The starting design is a 94-residue minibinder directed at a beta-hydroxyacyl-ACP dehydratase from Alistipes. All structures and outcomes described here come from computational prediction, and none has been tested experimentally.

Target sequence: MKLLNDFFSIVHSEDTPDGCGYTLRLNADHAIFQAHFPGNPITPGVCIIQIVSELLELQTQQKPELRNIANVKFLNILSPQEHPEVQAEIRLAADENGNYKIKAALKSGDTLFAQLSIRYADDSES

Starting design: NLEKEFEKVLLKPKKGEIAKEILKSLGKNASLEVEETSKKKKDGVERTFHVKLKVNGKERSLSARVEFKSKDPKLIEDEFAGFVVTLMLWLLQQ

Structure prediction before any mutation:
Amino acid sequence: MKLLNDFFSIVHSEDTPDGCGYTLRLNADHAIFQAHFPGNPITPGVCIIQIVSELLELQTQQKPELRNIANVKFLNILSPQEHPEVQAEIRLAADENGNYKIKAALKSGDTLFAQLSIRYADDSES
Amino acid sequence: NLEKEFEKVLLKPKKGEIAKEILKSLGKNASLEVEETSKKKKDGVERTFHVKLKVNGKERSLSARVEFKSKDPKLIEDEFAGFVVTLMLWLLQQ
Repeated sequence: MKLLNDFFSIVHSEDTPDGCGYTLRLNADHAIFQAHFPGNPITPGVCIIQIVSELLELQTQQKPELRNIANVKFLNILSPQEHPEVQAEIRLAADENGNYKIKAALKSGDTLFAQLSIRYADDSES
Repeated sequence: NLEKEFEKVLLKPKKGEIAKEILKSLGKNASLEVEETSKKKKDGVERTFHVKLKVNGKERSLSARVEFKSKDPKLIEDEFAGFVVTLMLWLLQQ
């Protein structure tokens, strides 16, 4: 599944010492939001994880394999009606085995929508 | 087409039917096992998933620990049902 430039777009990005920060725009007219849910669009949790995975692909220029969702918390509902733009902070590190470890957060101002800790394998381990 | 199956998960209200279709498409030389445990939290539910796929004797697995904070139990269960199907698809895609 590819959400970038369909379900969401990148408005702005900037490098950080250990990753990248993004300003994302959600496409409130997307069929997913019409189906989930009519009159009450809510970003599905699986879409948030997919967004983070696609941002990792951009940052690494590779297609890392999802290995483990160590901990993901959906703390507040992210509606494109209330928050058409959202900030994603992505921190990337190699773990002790050379796999990627990501810590990410989606937020808007003081509202934290999601915190993610996910492990990926690089292309060379597949 | 796995990309189409992801879209079906997000667009369909009955995710159990999609899971059934996926299991049916795997054929006789493949099996898929899903194990779930749930823990009630103060303002939500935490669910741990373990998905194992065996194809021609080769085993692959994907695990997830997901917490969803909401006061709407129907929303929580719909999100977790979507997660089960999506973990199966992510594992198959890889």

The binder's third strand pairs with the target's backbone from I69 to F74. Its third helix lies against target residues H36, F37, G45, V46 and I49, and its first helix meets the target's N terminus and the region around I32. Each mutant is compared with the parent sequence, the best design up to that point. Replaced positions always belong to the binder.

The first mutant changes G to L at position 82, in the third helix, where glycine only grazes the target's V46. The predicted effect is positive, and the mutant becomes the parent sequence. Leucine lightly contacts target residues H36, P44 and V46, and probably fills spare space while stabilizing the helix.

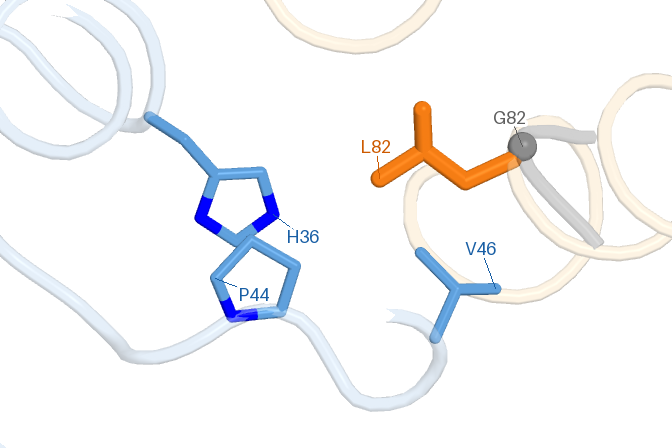
G to L at position 82, with the old side chain gray, the new one orange, and target residues H36, P44 and V46 blue. Dashes in these pictures mark polar contacts in a single prediction; a bond that most other predictions lack is treated as absent in the text.

Nearby, E to D at position 79 shortens a side chain that hydrogen bonds to the target's H36 and the backbone of its G45. This has a strongly negative predicted effect. Aspartate keeps only the H36 bond, and several contacts elsewhere disappear. Its carboxylate seems too short to bridge both partners.

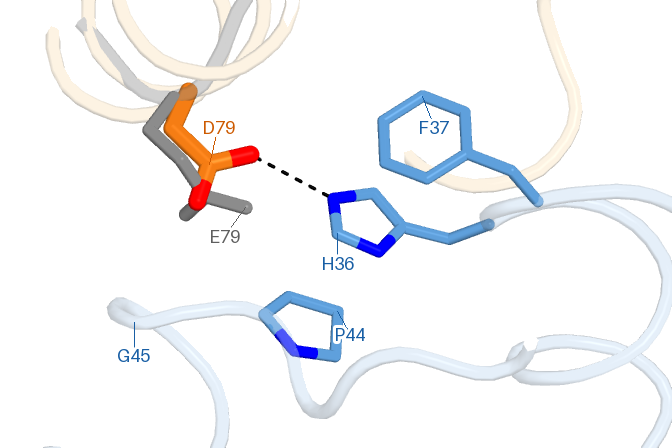
E to D at position 79, with target residues H36, F37, P44 and G45.

The next mutant combines L to V at position 10, A to K at 64, R to Q at 65 and D to N at 78. In the parent sequence, L10 touches the target's I32 and C47, A64 its I69 and D78 its F37, while R65 pairs with its strand. The predicted effect is strongly negative. V10 loses contact and Q65 loses the backbone bond to target I69, although K64 adds hydrogen bonds and N78 still meets target F37. Poorer packing and strand pairing may both contribute.

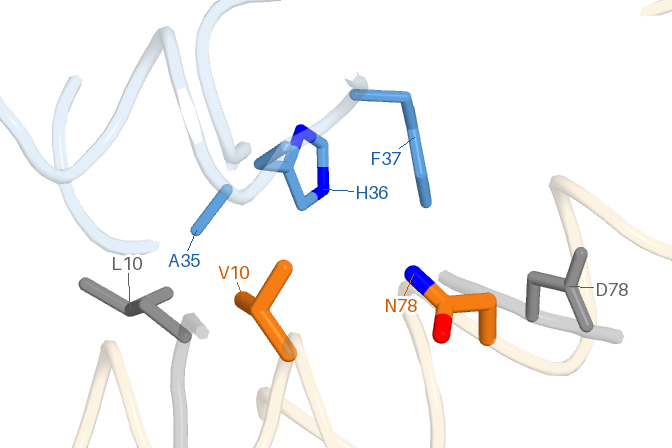
L to V at position 10 and D to N at 78, with the old binder laid onto the new pose and target residues A35, H36 and F37.

T to V at position 86, which rests against the target's V46, comes with three replacements away from the interface: I to A at 18, E to Q at 36 and N to D at 56. Together they have a positive predicted effect, and all four enter the parent sequence. V86 keeps its contact, and binder F6 shifts from the target's M1 to its L3 and Q50. A methyl in place of a hydroxyl plausibly suits this nonpolar patch, but its contribution is not isolated.

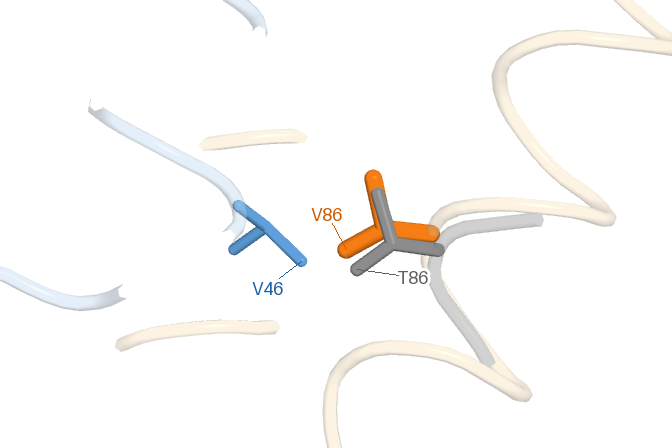
T to V at position 86, with target residue V46.

F to L at position 83 alters a residue touching the target's G45, V46, I49 and F74. It is joined by E to K at 35 and S to T at 38, both off the interface. The predicted effect is neutral, so the parent sequence stays. L83 retains only target V46, suggesting that the ring's other contacts are dispensable.

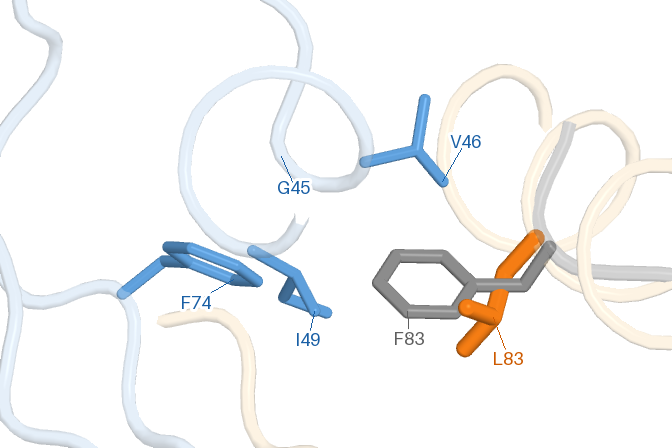
F to L at position 83, with target residues G45, V46, I49 and F74.

Another mutant carries F to V at position 6, L to I at 10 and W to L at 90. F6 touches the target's K2, L3, V46, C47 and Q50, and L10 its I32. W90 covers target V46, I49, L66 and I69 and hydrogen bonds to Q50. Here the predicted effect is strongly negative. I10 keeps its contact, but V6 only brushes the target and L90 reaches just L66. Removing two aromatics likely leaves much of the hydrophobic surface uncovered.

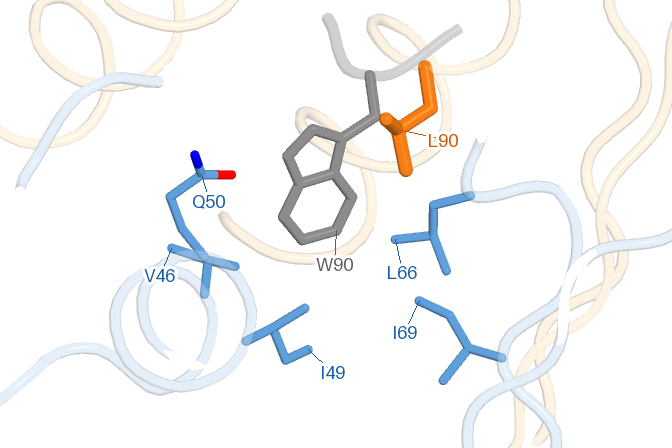
W to L at position 90, with target residues V46, I49, Q50, L66 and I69.

P to K at position 73 changes a third-helix residue with no steady target contact. Its predicted effect is negligible, and it is not kept. Lysine also stays clear of the target.

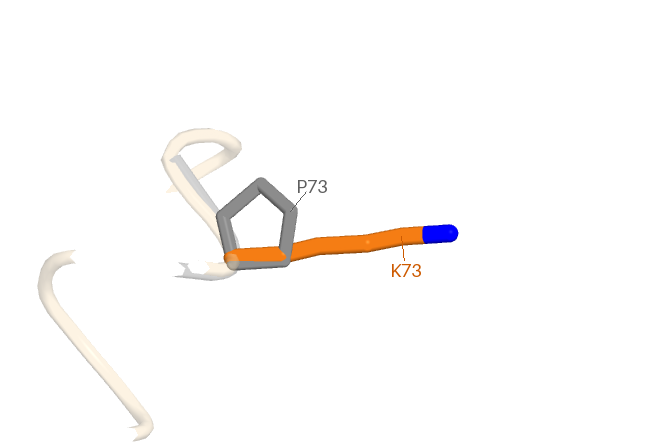
P to K at position 73, with no target residue near enough to draw.

E to Q at position 7 and E to M at 79 are combined with N to G at 1 and E to V at 21, two sites without target contact. E7 touches the target's H30 and I32, near the like charge of its D6, and E79 makes its two hydrogen bonds. The combination has a negative predicted effect. Q7 loses contact, and M79 trades both bonds for packing against target F37 and P44. That packing may partly compensate, since the penalty is smaller than with aspartate.

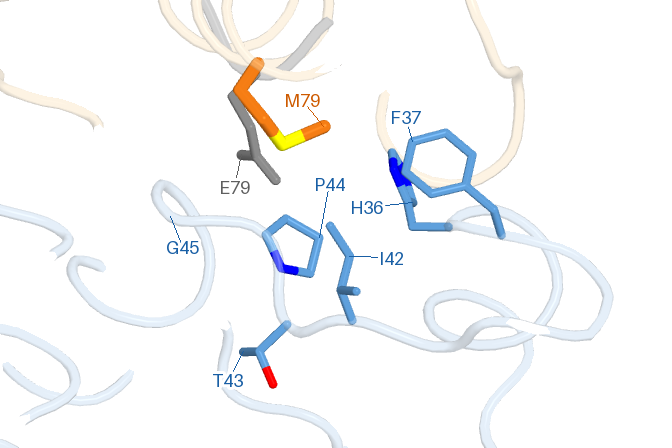
E to M at position 79, with target residues H36, F37, I42, T43, P44 and G45.

The following mutant has E to G at position 67, F to V at 68, E to Q at 79 and W to L at 90. E67 pairs with the target's strand and touches its K73, F68 meets its F74, and E79 and W90 sit as before. The predicted effect proves strongly negative. G67 keeps the pairing but loses target K73, and V68 only skims F74. Q79 bonds to target G45 but not H36, and L90 again reaches only L66. Any of these losses could matter.

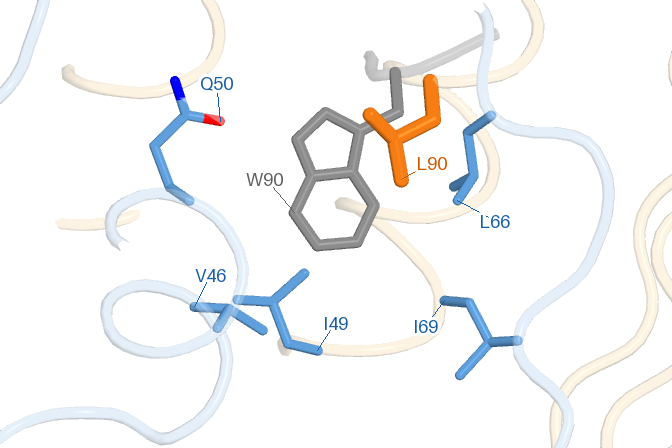
W to L at position 90, with target residues V46, I49, Q50, L66 and I69.

L to M at position 10, V to W at 66, E to D at 67 and W to M at 90 are tried together. The old residues touch, respectively, the target's I32, its F74, its V72 to F74 stretch and the patch around its I49. For this set, the predicted effect is strongly negative. M10 and W66 gain contacts and D67 preserves those of glutamate, but M90 makes only faint contact and no hydrogen bond. Loss of the indole at 90 is a plausible cause, shared with two earlier mutants.

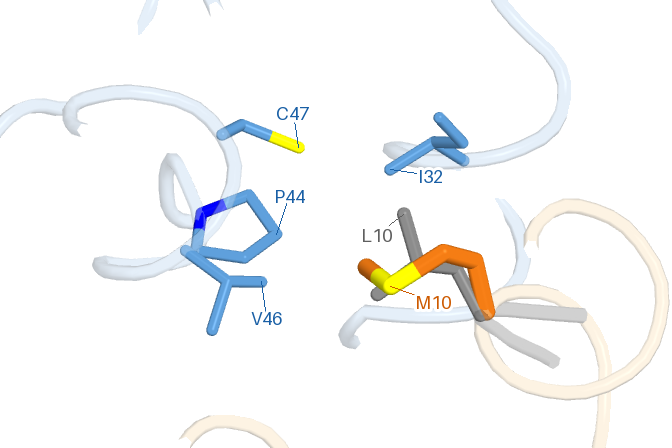
L to M at position 10, with target residues I32, P44, V46 and C47.

F to L at position 83 is then made alone, removing the ring that lies between the target's V46 and F74. The predicted effect is neutral, and the parent sequence stands. Leucine again touches only target V46, so a smaller hydrophobic residue appears sufficient.

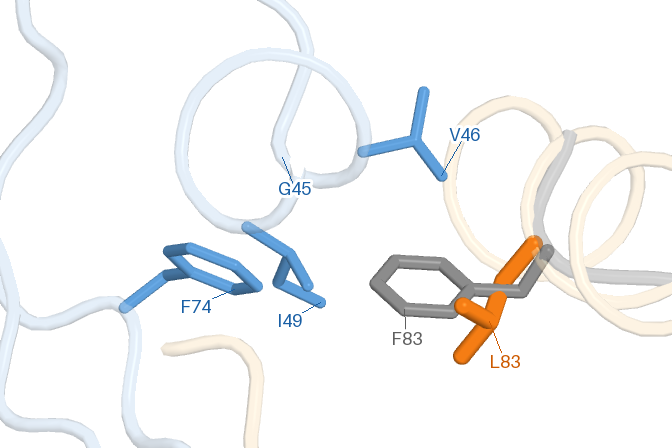
F to L at position 83, with target residues G45, V46, I49 and F74.

F to L at position 6, which spans the target's N terminus and the helix bearing V46, accompanies A to F at 64 and V to F at 66, which touch target I69 and F74. A strongly negative predicted effect follows. The pose shifts, L6 reaches only target M1, and binder S63 loses its backbone pairing. Both new rings touch the target, but their bulk may displace the strand.

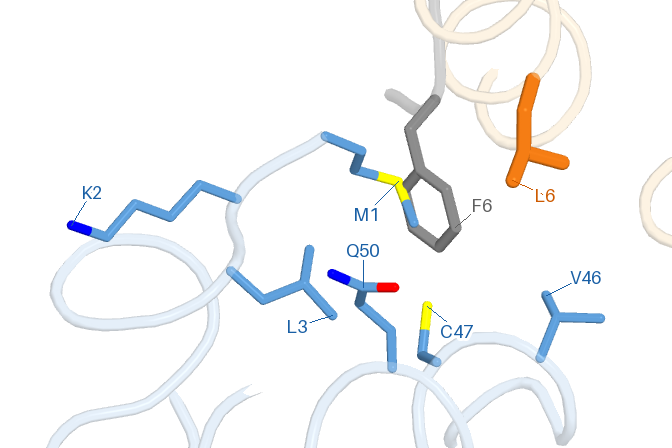
F to L at position 6, with target residues M1, K2, L3, V46, C47 and Q50.

L to M at position 87 replaces a third-helix residue in slight contact with the target's I69. The predicted effect amounts to no change, and leucine stays. Methionine makes no steady contact, suggesting a peripheral position.

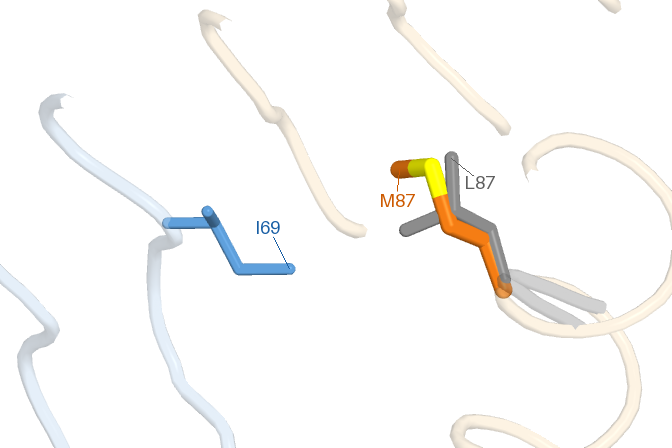
L to M at position 87, with target residue I69.

A further mutant combines E to M at position 7, S to I at 63, V to H at 66 and F to L at 83. E7 touches the target's H30 and I32, S63 hydrogen bonds to its N68 and I69, and V66 and F83 both meet its F74. Their joint predicted effect is strongly negative. M7 retains target I32 and H66 adds V72, but I63 loses both hydrogen bonds and L83 makes only light contact. Since L83 is tolerated alone, a disturbed strand is a likelier explanation.

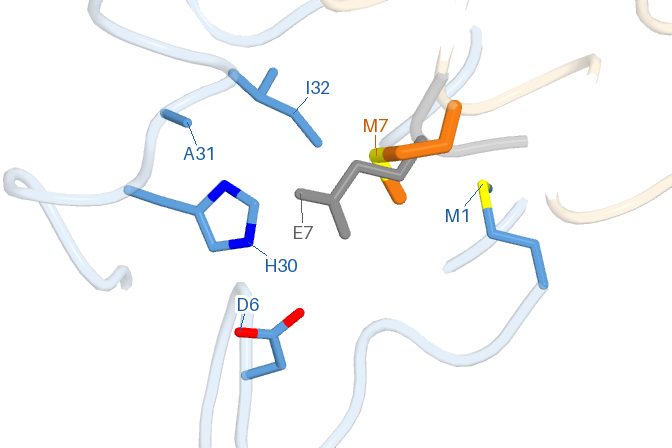
E to M at position 7, with target residues M1, D6, H30, A31 and I32.

S to T at position 38 alters a first-strand residue away from the target. With a neutral predicted effect, it is not retained. Threonine makes no target contact either.

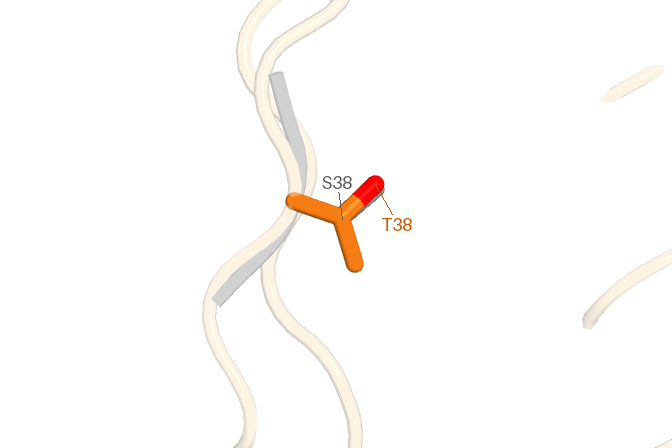
S to T at position 38, with no target residue near enough to draw.

F to I at position 68, which touches the target's F74, is combined with P to K at 73 and V to A at 85, neither in steady contact. The predicted effect is positive, and this mutant becomes the parent sequence. I68 only grazes target F74, while binder E3 and F6 regain target M1 and a few other contacts lapse. These contacts do not clearly explain the gain. K73 was neutral alone, so positions 68 and 85 may be improving the binder's own packing.

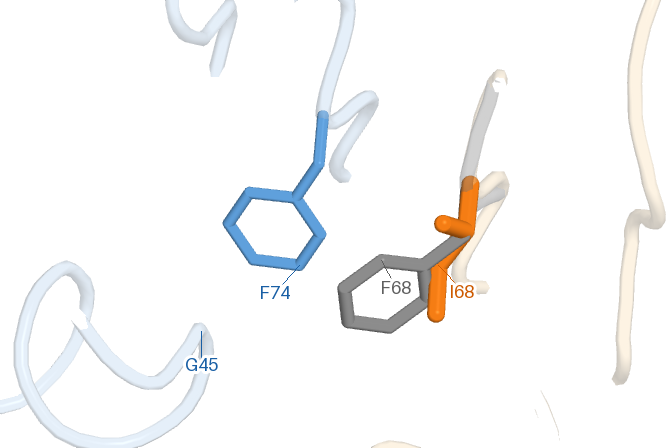
F to I at position 68, with target residues G45 and F74.

Next come E to L at position 7, S to N at 63, A to Q at 64 and K to E at 69. E7 lies near the target's D6, S63 pairs with its I69, A64 touches that same residue, and K69 pairs with its F74 beside L75. The predicted effect is negative. L7 meets target I32, E69 keeps lysine's contacts and Q64 bonds to the backbone of target I69. However, binder N63 and R65 no longer pair with that residue, which probably outweighs the gains.

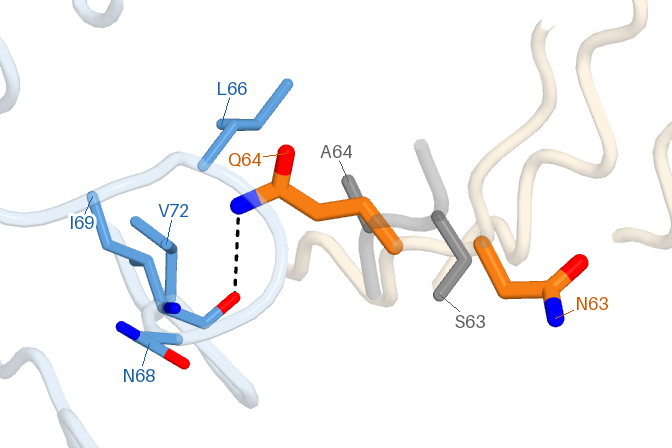
A to Q at position 64 and S to N at 63, with target residues L66, N68, I69 and V72.

I to V at position 68 trims a side chain in light contact with the target's F74. The predicted effect is neutral, and isoleucine remains. Valine makes the same light contact, so the extra carbon seems unimportant.

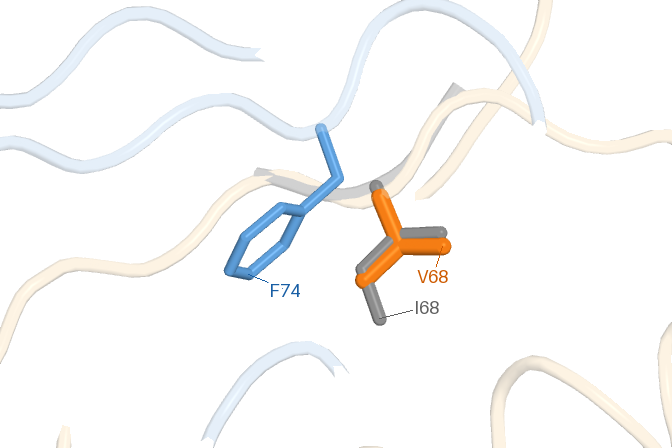
I to V at position 68, with target residue F74.

The best design overall carries A18, Q36, D56, I68, K73, L82, A85 and V86. It rates far above the starting design, and its predicted interface is confident.

Final design: NLEKEFEKVLLKPKKGEAAKEILKSLGKNASLEVEQTSKKKKDGVERTFHVKLKVDGKERSLSARVEIKSKDKKLIEDEFALFVAVLMLWLLQQ

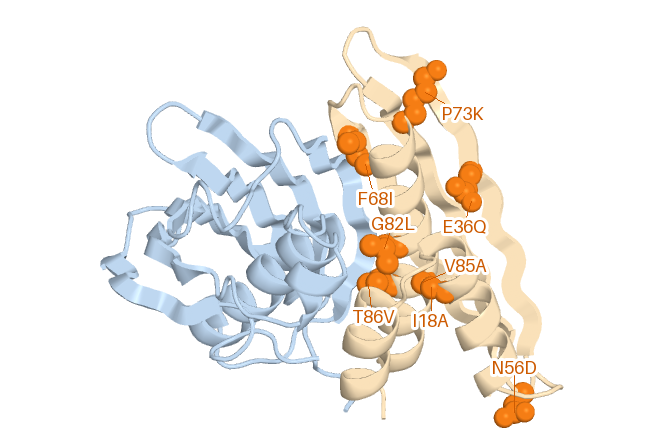
The final complex, with the target pale blue, the binder pale orange and side chains that differ from the start as orange spheres.

The predictions favor a binder that pairs its residues 63 to 69 with the target's strand from I69 to F74 and covers the neighboring hydrophobic surface. They favor large aromatics at binder positions 6 and 90, over the target's V46 and Q50, and serine at 63 with small residues at 64 and 66, although these positions were only changed in combination. The clearest single-position preferences are glutamate at 79, which reaches both H36 and the G45 backbone of the target, and leucine over glycine at 82. Leucine at 10, valine at 86 and isoleucine or valine at 68 also fit, and position 83 accepts phenylalanine or leucine. The changes to avoid are shortening E79, shrinking F6 or W90, and crowding the paired strand, even with side chains that add contacts of their own.